Mutational analysis of a minibinder against tRNA (guanine-N(7)-)-methyltransferase

The starting design was a helical minibinder of 94 residues, modelled against a tRNA (guanine-N(7)-)-methyltransferase from Bacillota, possibly a single domain of it. All structures and changes in binding were computed, not measured.

Target sequence: MRLRYVHGQYEYLQNHEKAITEPEKRGYMLNDAFKNNNPIHVELGCGKGKFLRETALKNPQVNFFGFEKSVKVAYRCAKCVIENDPDNYFVVYSNGDILTDVFEPKSIERIYLNFSDPWPKPSHYKRRLTHKNFLDVYRKVLKDGGEIHMKTDNDDLFEYSLQELEADNWEIVMCTRDLHNSPYAEDNVMTEYEQRFTEQGKKINKLVARLK

Starting design: HLSEESRIEFVEKVVELVQEILGLSEDNPTVVQLFQDLLDLVEFFEENPDYTDDDFQLAALSTVETNFSDASPLILEEIDKGMDEIVDEVEAAS

Helix 2 of the binder lay against target residues Pro118 to Arg127, and the following loop reached the target's Asp153, Phe197 and Lys202. Helix 3 contacted target residues from Arg2 and Lys69 to Tyr193 and Arg196, while helix 4 ran along the target's N-terminal segment, Arg2 to Tyr10. Many of the contacts paired binder carboxylates with target arginines and lysines. At each step, a script introduced one or more mutations into the running best, which was at first the starting design.

Step 1. Tyr51→Asn, in the loop after helix 2, gave a loss of predicted affinity. The binder's tyrosine had rested against the target's Phe197 and hydrogen-bonded to its Asp153. Asparagine did neither and instead bonded to the target's Tyr193, which lost its hydrogen bond to the binder's Asp55. The small amide probably traded one polar partner for another while giving up the aromatic contact. Tyr51 was retained.

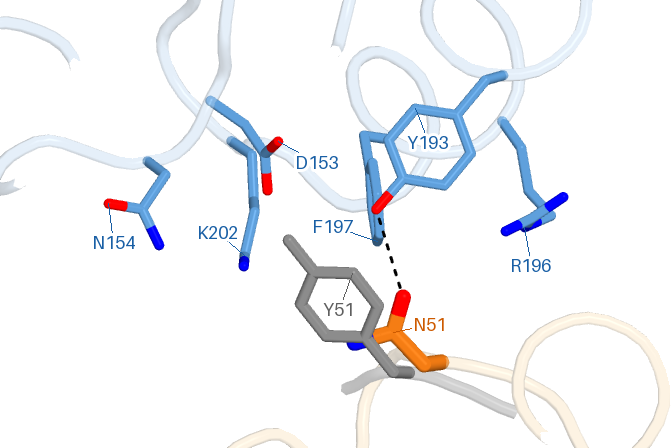
Tyr51→Asn near the target's Asp153, Tyr193 and Phe197, with the old side chain in gray, the new one in orange and target residues in blue. Dashes in these pictures mark polar contacts in a single prediction; the description keeps to bonds found in a majority of the models.

Step 2. The Val87→Phe variant, altered in helix 4, was expected to bind more strongly than the running best. Both side chains lay against the target's Arg2, but an aromatic ring offers an arginine a broader surface and a possible cation–π interaction. The binder's Asp84 also gained a salt bridge to Arg2, suggesting that the ring helped to position it. The variant became the running best.

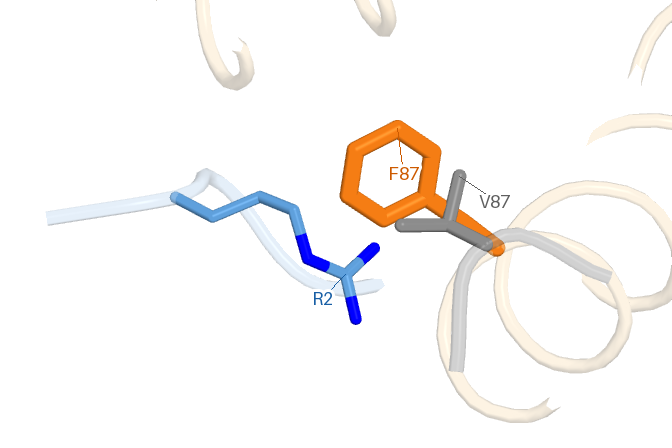
Val87→Phe beside the target's Arg2.

Step 3. Ala71→Ile, in the loop before helix 4, greatly reduced predicted binding. The alanine's backbone had hydrogen-bonded to the target's Asn95, whereas isoleucine held no lasting contact. Hydrogen bonds from the binder's Asn67 to the target's Arg127, and from its Glu77 to the target's Gly8 backbone, also disappeared. The bulky, β-branched residue may have reshaped the loop and disturbed the flanking helices. Ala71 was kept.

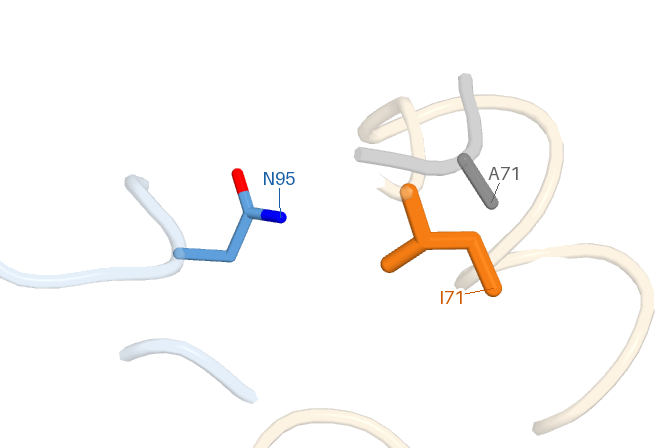
Ala71→Ile near the target's Asn95.

Step 4. For Asn67→Asp, at the end of helix 3, the modelled result was essentially unchanged binding. A hydrogen bond to the target's Arg127 became a salt bridge. The added charge attraction may have been offset by the cost of stripping water from a carboxylate. The mutation was not adopted.

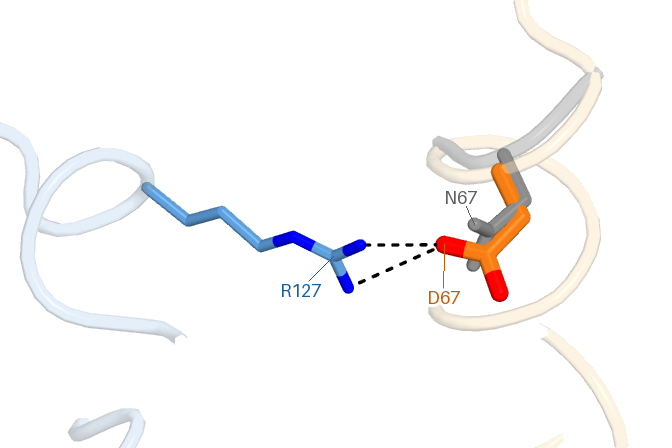
Asn67→Asp beside the target's Arg127.

Step 5. Phe44→Lys, in helix 2, produced a large loss of predicted affinity. The phenylalanine had covered the target's Pro118 and Pro120, whose nonpolar rings suit an aromatic partner. The variant could not be placed reliably on the target, so the lysine's contacts were unknown. Replacing a hydrophobic anchor with a flexible, charged chain was a plausible cause, and Phe44 stayed.

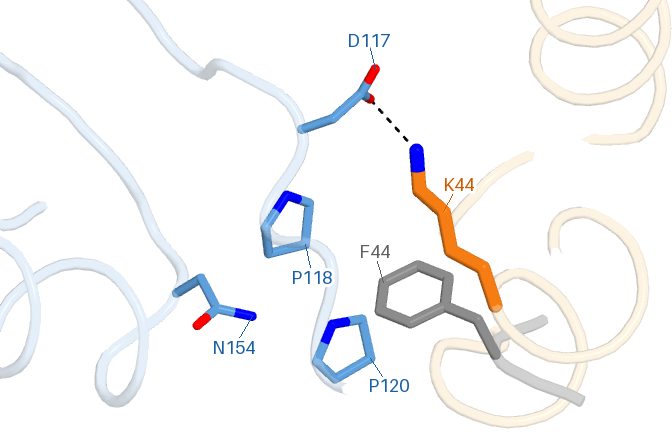
Phe44→Lys near the target's Pro118 and Pro120.

Step 6. The variant combining Glu65→Asp in helix 3 with Glu77→Phe in helix 4 was predicted to bind far more weakly than the running best. The binder's Glu65 had hydrogen-bonded to the target's Ser70, and its Glu77 to the target's Tyr5 and the backbone of Gly8, Gln9 and Tyr10. The variant had no trustworthy binding arrangement. Phenylalanine cannot replace a carboxylate in such a network, and aspartate has a shorter reach than glutamate, so either mutation could have been responsible. Both were discarded.

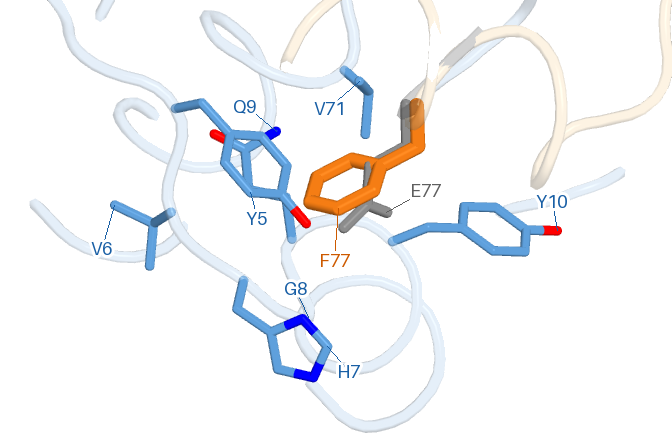
Glu77→Phe, with the variant overlaid on the earlier design's pose, near the target's Tyr5, Gly8, Gln9 and Tyr10.

Step 7. Together, Asp37→Tyr and Phe44→Gln, both in helix 2, sharply reduced predicted binding. Tyr37 lay against the target's His124 and Arg127 and hydrogen-bonded to the latter, but gave up the aspartate's salt bridge to Arg127 and hydrogen bond to His124. Gln44 still met the target's Pro120 but no longer Pro118. The result agreed with step 5 in suggesting a need for a nonpolar ring at position 44, although the mutations were not separated. Neither was kept.

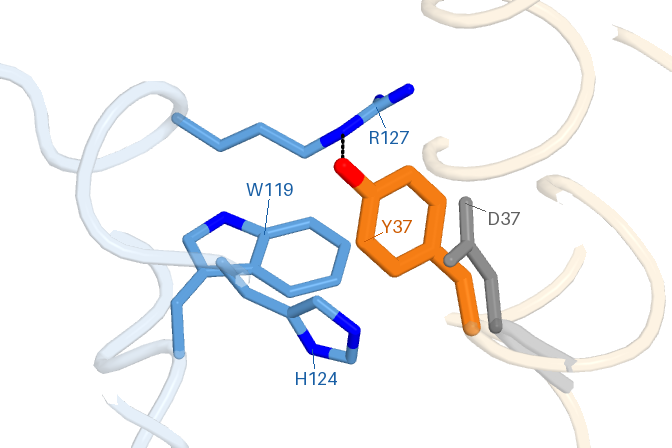
Asp37→Tyr beside the target's His124 and Arg127.

Step 8. With Thr63→Ser in helix 3 and Ser72→Asp in the following loop, the computed result was poorer binding. Binder position 63 only grazed the target's Trp119 before and after, and position 72 had no persistent contact in either form. The binder's Glu77 ceased to lie against the target's Gln9, but the contacts did little to explain the loss. The running best was unchanged.

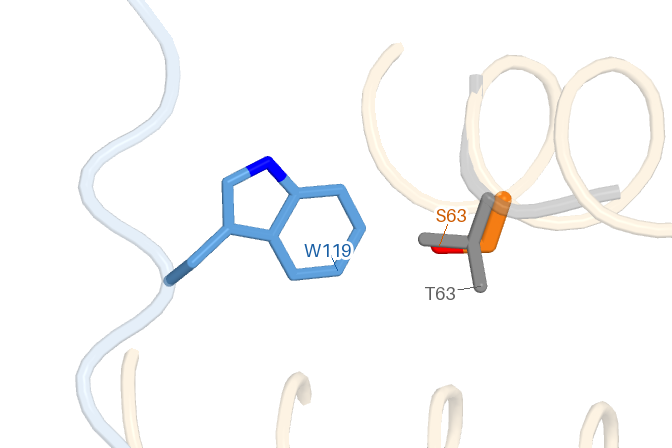
Thr63→Ser near the target's Trp119.

Step 9. Asp50→Asn, in the loop after helix 2, and Asp84→Glu, in helix 4, together lowered predicted affinity. The neutral Asn50 lost the salt bridge to the target's Lys202 and only brushed its surroundings. The longer Glu84 kept its contacts with the target's Tyr5 and Lys72 but switched its other salt bridge from Arg2 to Arg4, while the binder's Glu91 picked up Arg2. The loss may have come from giving up Lys202 with nothing in exchange, or from this rearrangement. Both aspartates were retained.

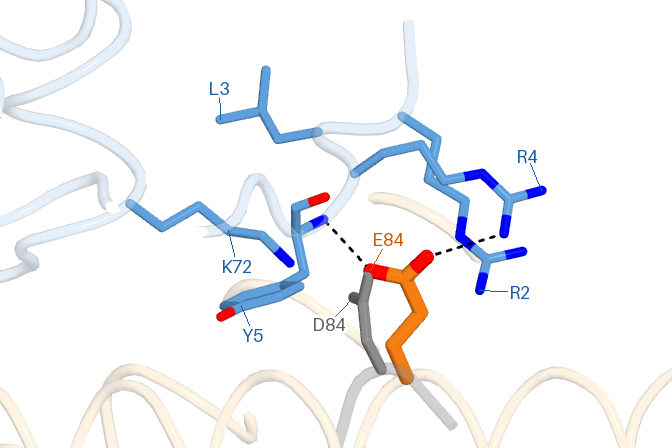
Asp84→Glu among the target's Arg2, Arg4, Tyr5 and Lys72.

Step 10. The variant carrying Thr52→Val, in the loop before helix 3, and Asp55→Glu, within that helix, was expected to bind more weakly than the running best. Val52 lost the threonine's marginal contact with the target's Arg196. Glu55 preserved the salt bridge to Arg196 but lay against the target's Tyr193 without hydrogen-bonding to it. The binder's Tyr51 also released the target's Asp153, and its Thr66 and Asn67 released Arg127, hinting that helix 3 had shifted. The pair was rejected.

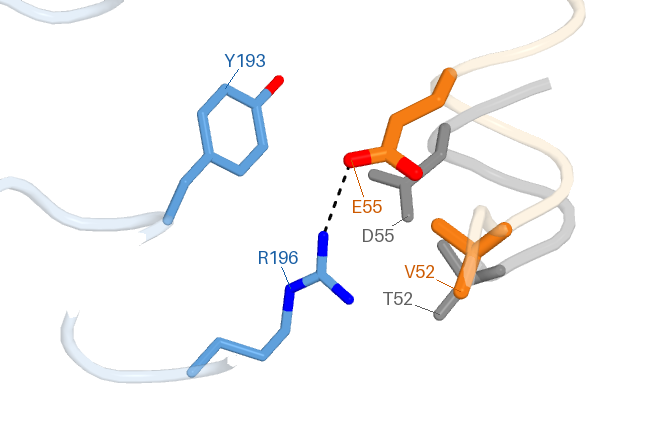
Asp55→Glu and Thr52→Val near the target's Tyr193 and Arg196.

Step 11. Asp50→Tyr, in the loop after helix 2, combined with Leu76→Phe, in helix 4, improved predicted binding. Tyr50 gave up the salt bridge to the target's Lys202 but, unlike the asparagine of step 9, lay against both Lys202 and Phe197 and hydrogen-bonded to Asp153. Phe76 made only glancing contact with the target's Val71 and Tyr93, much as leucine had with Tyr93 and Asn95. Elsewhere, the binder's Leu58 gained contact with the target's Lys72, and its Asp84 a salt bridge to Arg4. The polar ring at position 50 was the more visible explanation, but its effect was not isolated. Both mutations entered the running best.

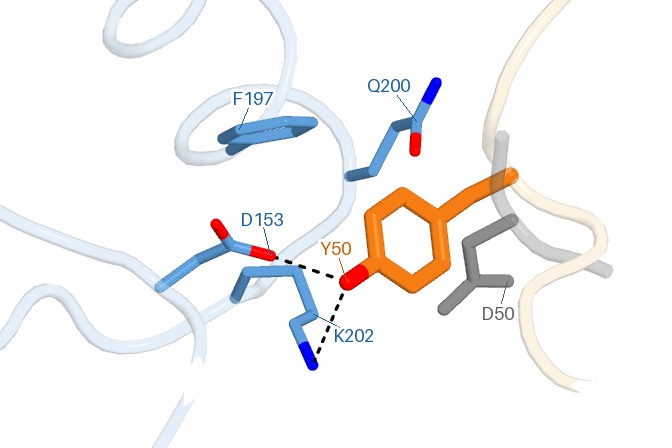
Asp50→Tyr near the target's Asp153, Phe197 and Lys202.

Step 12. For Leu61→Val and Thr66→Val in helix 3, with Leu74→Phe in helix 4, modelled binding was about the same. The shorter Val61 largely withdrew from the target's Lys72, Val66 added contact with its Trp119 while staying against Arg127, and position 74 remained against its Tyr10. The binder's Tyr50 also moved from the target's Asp153 and Phe197 toward Gln200. Gains and losses may have cancelled, and none of the mutations was carried forward.

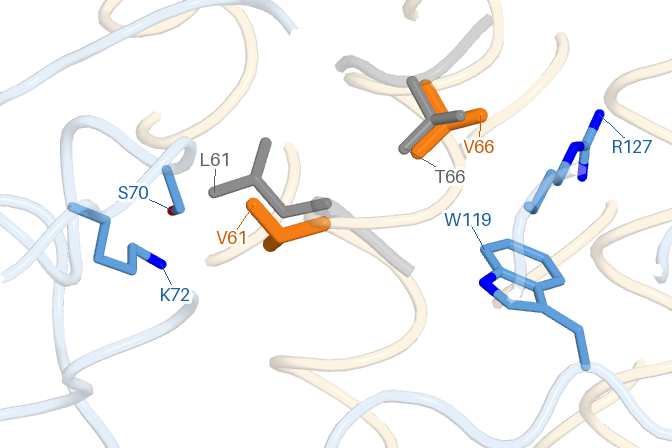
Thr66→Val and Leu61→Val near the target's Ser70, Lys72, Trp119 and Arg127.

Step 13. Phe68→Asn and Ser69→Tyr, in the loop before helix 4, left predicted affinity near parity. Binder position 68 did not engage the target in either form. Tyr69 hydrogen-bonded to the target's Asn95, which serine had only skimmed, but did so through its backbone, so the new ring apparently contributed little. Neither mutation was adopted.

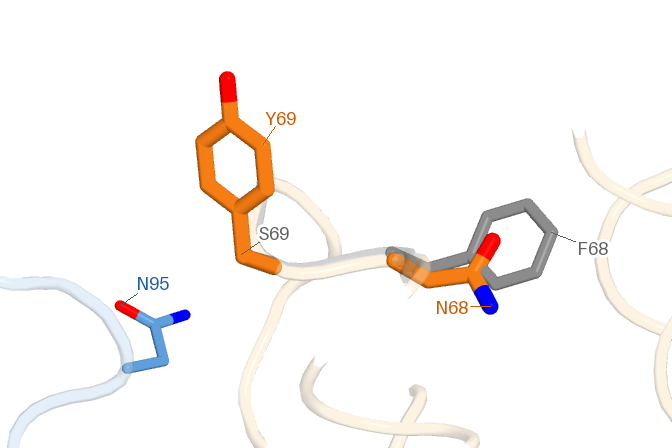
Ser69→Tyr and Phe68→Asn near the target's Asn95.

Step 14. The variant with Tyr50→His and Ser69→Pro, in the loops flanking helix 3, and Ala59→Lys, within it, was predicted to bind more strongly than the running best. His50 reproduced the tyrosine's contacts with the target's Asp153, Phe197 and Lys202. Lys59 formed a salt bridge to the target's Asp117, where alanine had made no stable contact. Pro69 stayed clear of the target but may have stiffened its loop. The new charge pair was a likely contributor, though it was not tested alone. All three mutations were carried forward.

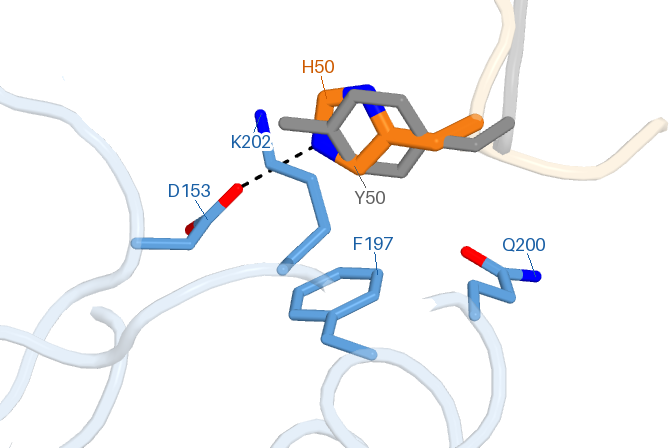
Tyr50→His near the target's Asp153, Phe197 and Lys202.

Step 15. Asn67→Asp, applied to helix 3 of the new running best, did essentially nothing to predicted binding. The asparagine now had only slight contact with the target's Arg127, and aspartate again formed a salt bridge with it. As in step 4, the bridge brought no evident benefit, perhaps because the binder's Asp37 already paired with that arginine. Asn67 remained.

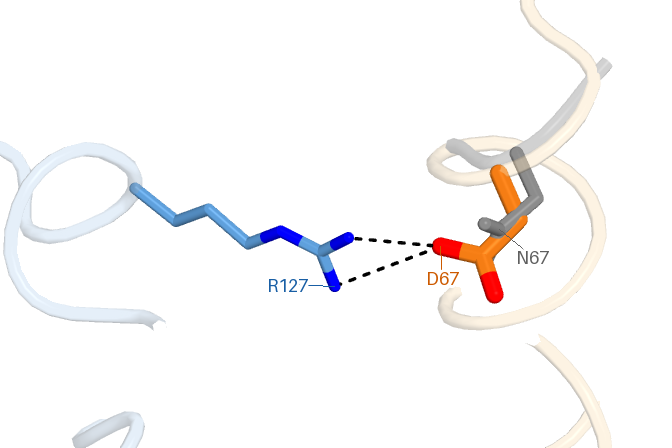
Asn67→Asp next to the target's Arg127.

Step 16. With His50→Tyr in the loop after helix 2 and Asn67→Asp in helix 3, the computed result was comparable binding. Tyr50 lay against the target's Phe197, Gln200 and Lys202 but lacked the hydrogen bond to Asp153, and Asp67 again paired with the target's Arg127. Since Asn67→Asp alone had been neutral, the two rings appeared roughly interchangeable, which pointed to Lys59, Pro69 or both as the source of the gain in step 14. The running best was retained.

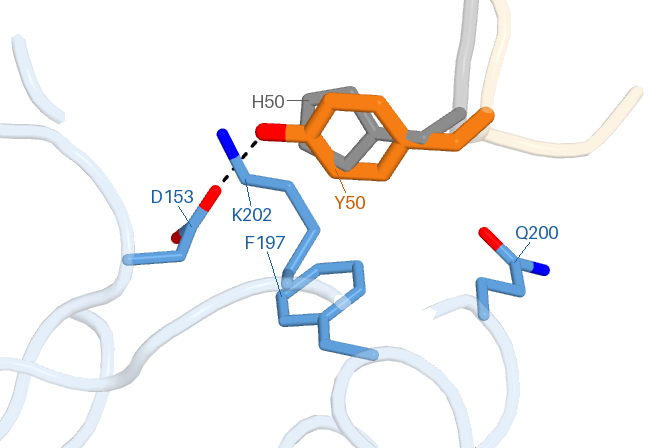
His50→Tyr near the target's Phe197, Gln200 and Lys202.

Step 17. Gln36→Lys, in helix 2, left predicted affinity about level. Neither side chain made a sustained contact with the target, so the added charge presumably faced solvent. The mutation was not kept.

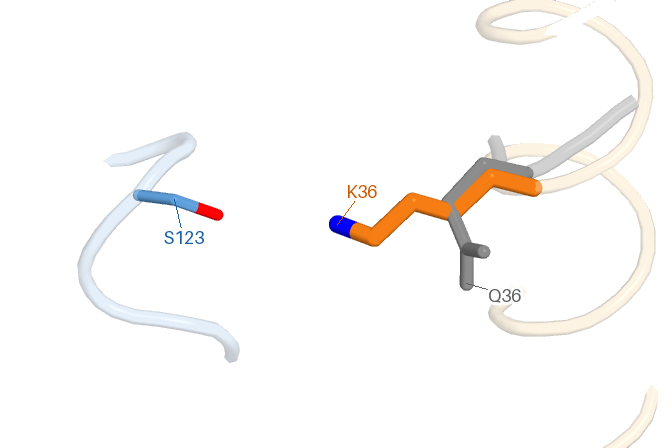
Gln36→Lys near the target's Ser123.

Step 18. The variant combining Glu43→Asp in helix 2 with Lys81→Ile and Asp84→Trp in helix 4 was expected to bind far more weakly than the running best. The shorter Asp43 lost the salt bridge to the target's Lys121, while Ile81 stayed against its Tyr5. Trp84 merely grazed the target's Lys72, abandoning the aspartate's salt bridges to Arg2 and Arg4 and its hydrogen bond to the Tyr5 backbone. The binder's Asp54 and Gln57 also lost their hold on the target's Arg2 and Leu3. Disruption around the target's N-terminus was the likeliest cause, although no mutation could be blamed individually. All three were discarded.

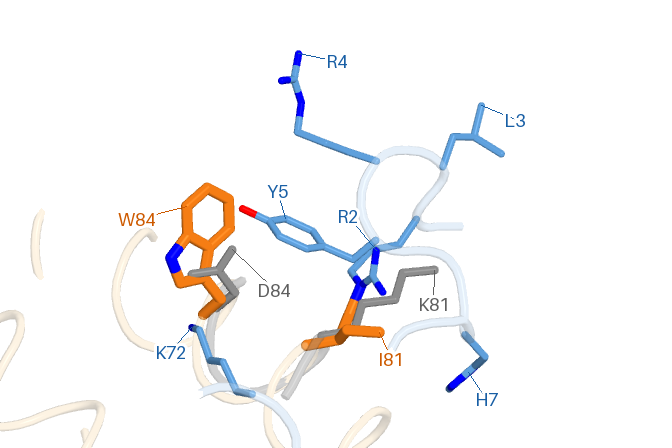
Asp84→Trp and Lys81→Ile near the target's Arg2, Arg4, Tyr5 and Lys72.

The best design overall was that of step 14, which differed from the start by Asp50→His, Ala59→Lys, Ser69→Pro, Leu76→Phe and Val87→Phe. It was predicted to bind far better than the starting design, and its interface was modelled with confidence.

Final design: HLSEESRIEFVEKVVELVQEILGLSEDNPTVVQLFQDLLDLVEFFEENPHYTDDDFQLKALSTVETNFPDASPLIFEEIDKGMDEIFDEVEAAS

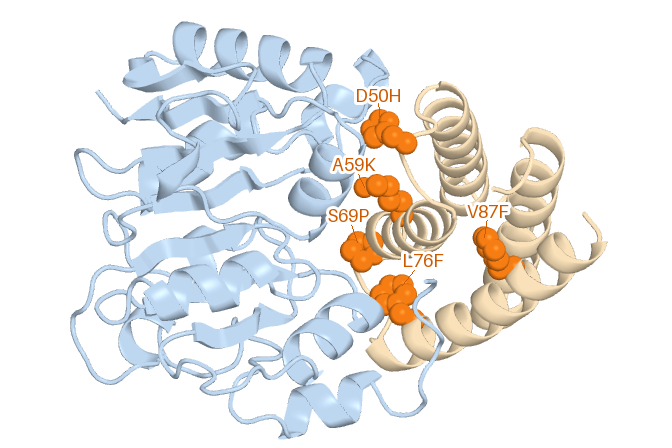
The final complex, with the target in pale blue, the binder in pale orange and the side chains that differ from the start as orange spheres.

The predictions favored a binder that met this target's basic residues and exposed backbone with carboxylates. These were Asp84 and Asp88 at the target's Arg2 and Arg4, Asp80 at its Lys72, Glu77 along its Gln9–Tyr10 backbone, Asp37 at its His124 and Arg127, Asp40 and Glu43 at its Lys121, and Asp55 at its Arg196. Rings were favored between these charge pairs: Phe44 on the target's Pro118 and Pro120, Tyr51 on its Phe197, histidine or tyrosine at position 50 by its Phe197 and Lys202, and Phe87 against its Arg2. A lysine at position 59, facing the target's Asp117, was part of a favored combination.

The predictions disfavored polar or charged replacements for Phe44, asparagine at position 51 and isoleucine at position 71. Variants that put aromatic residues in place of Asp37, Glu77 or Asp84, or changed the length of the acids at positions 43, 55, 65 or 84, also had weaker modelled binding, though each carried other mutations. An additional salt bridge from position 67 to the target's Arg127 offered no predicted advantage.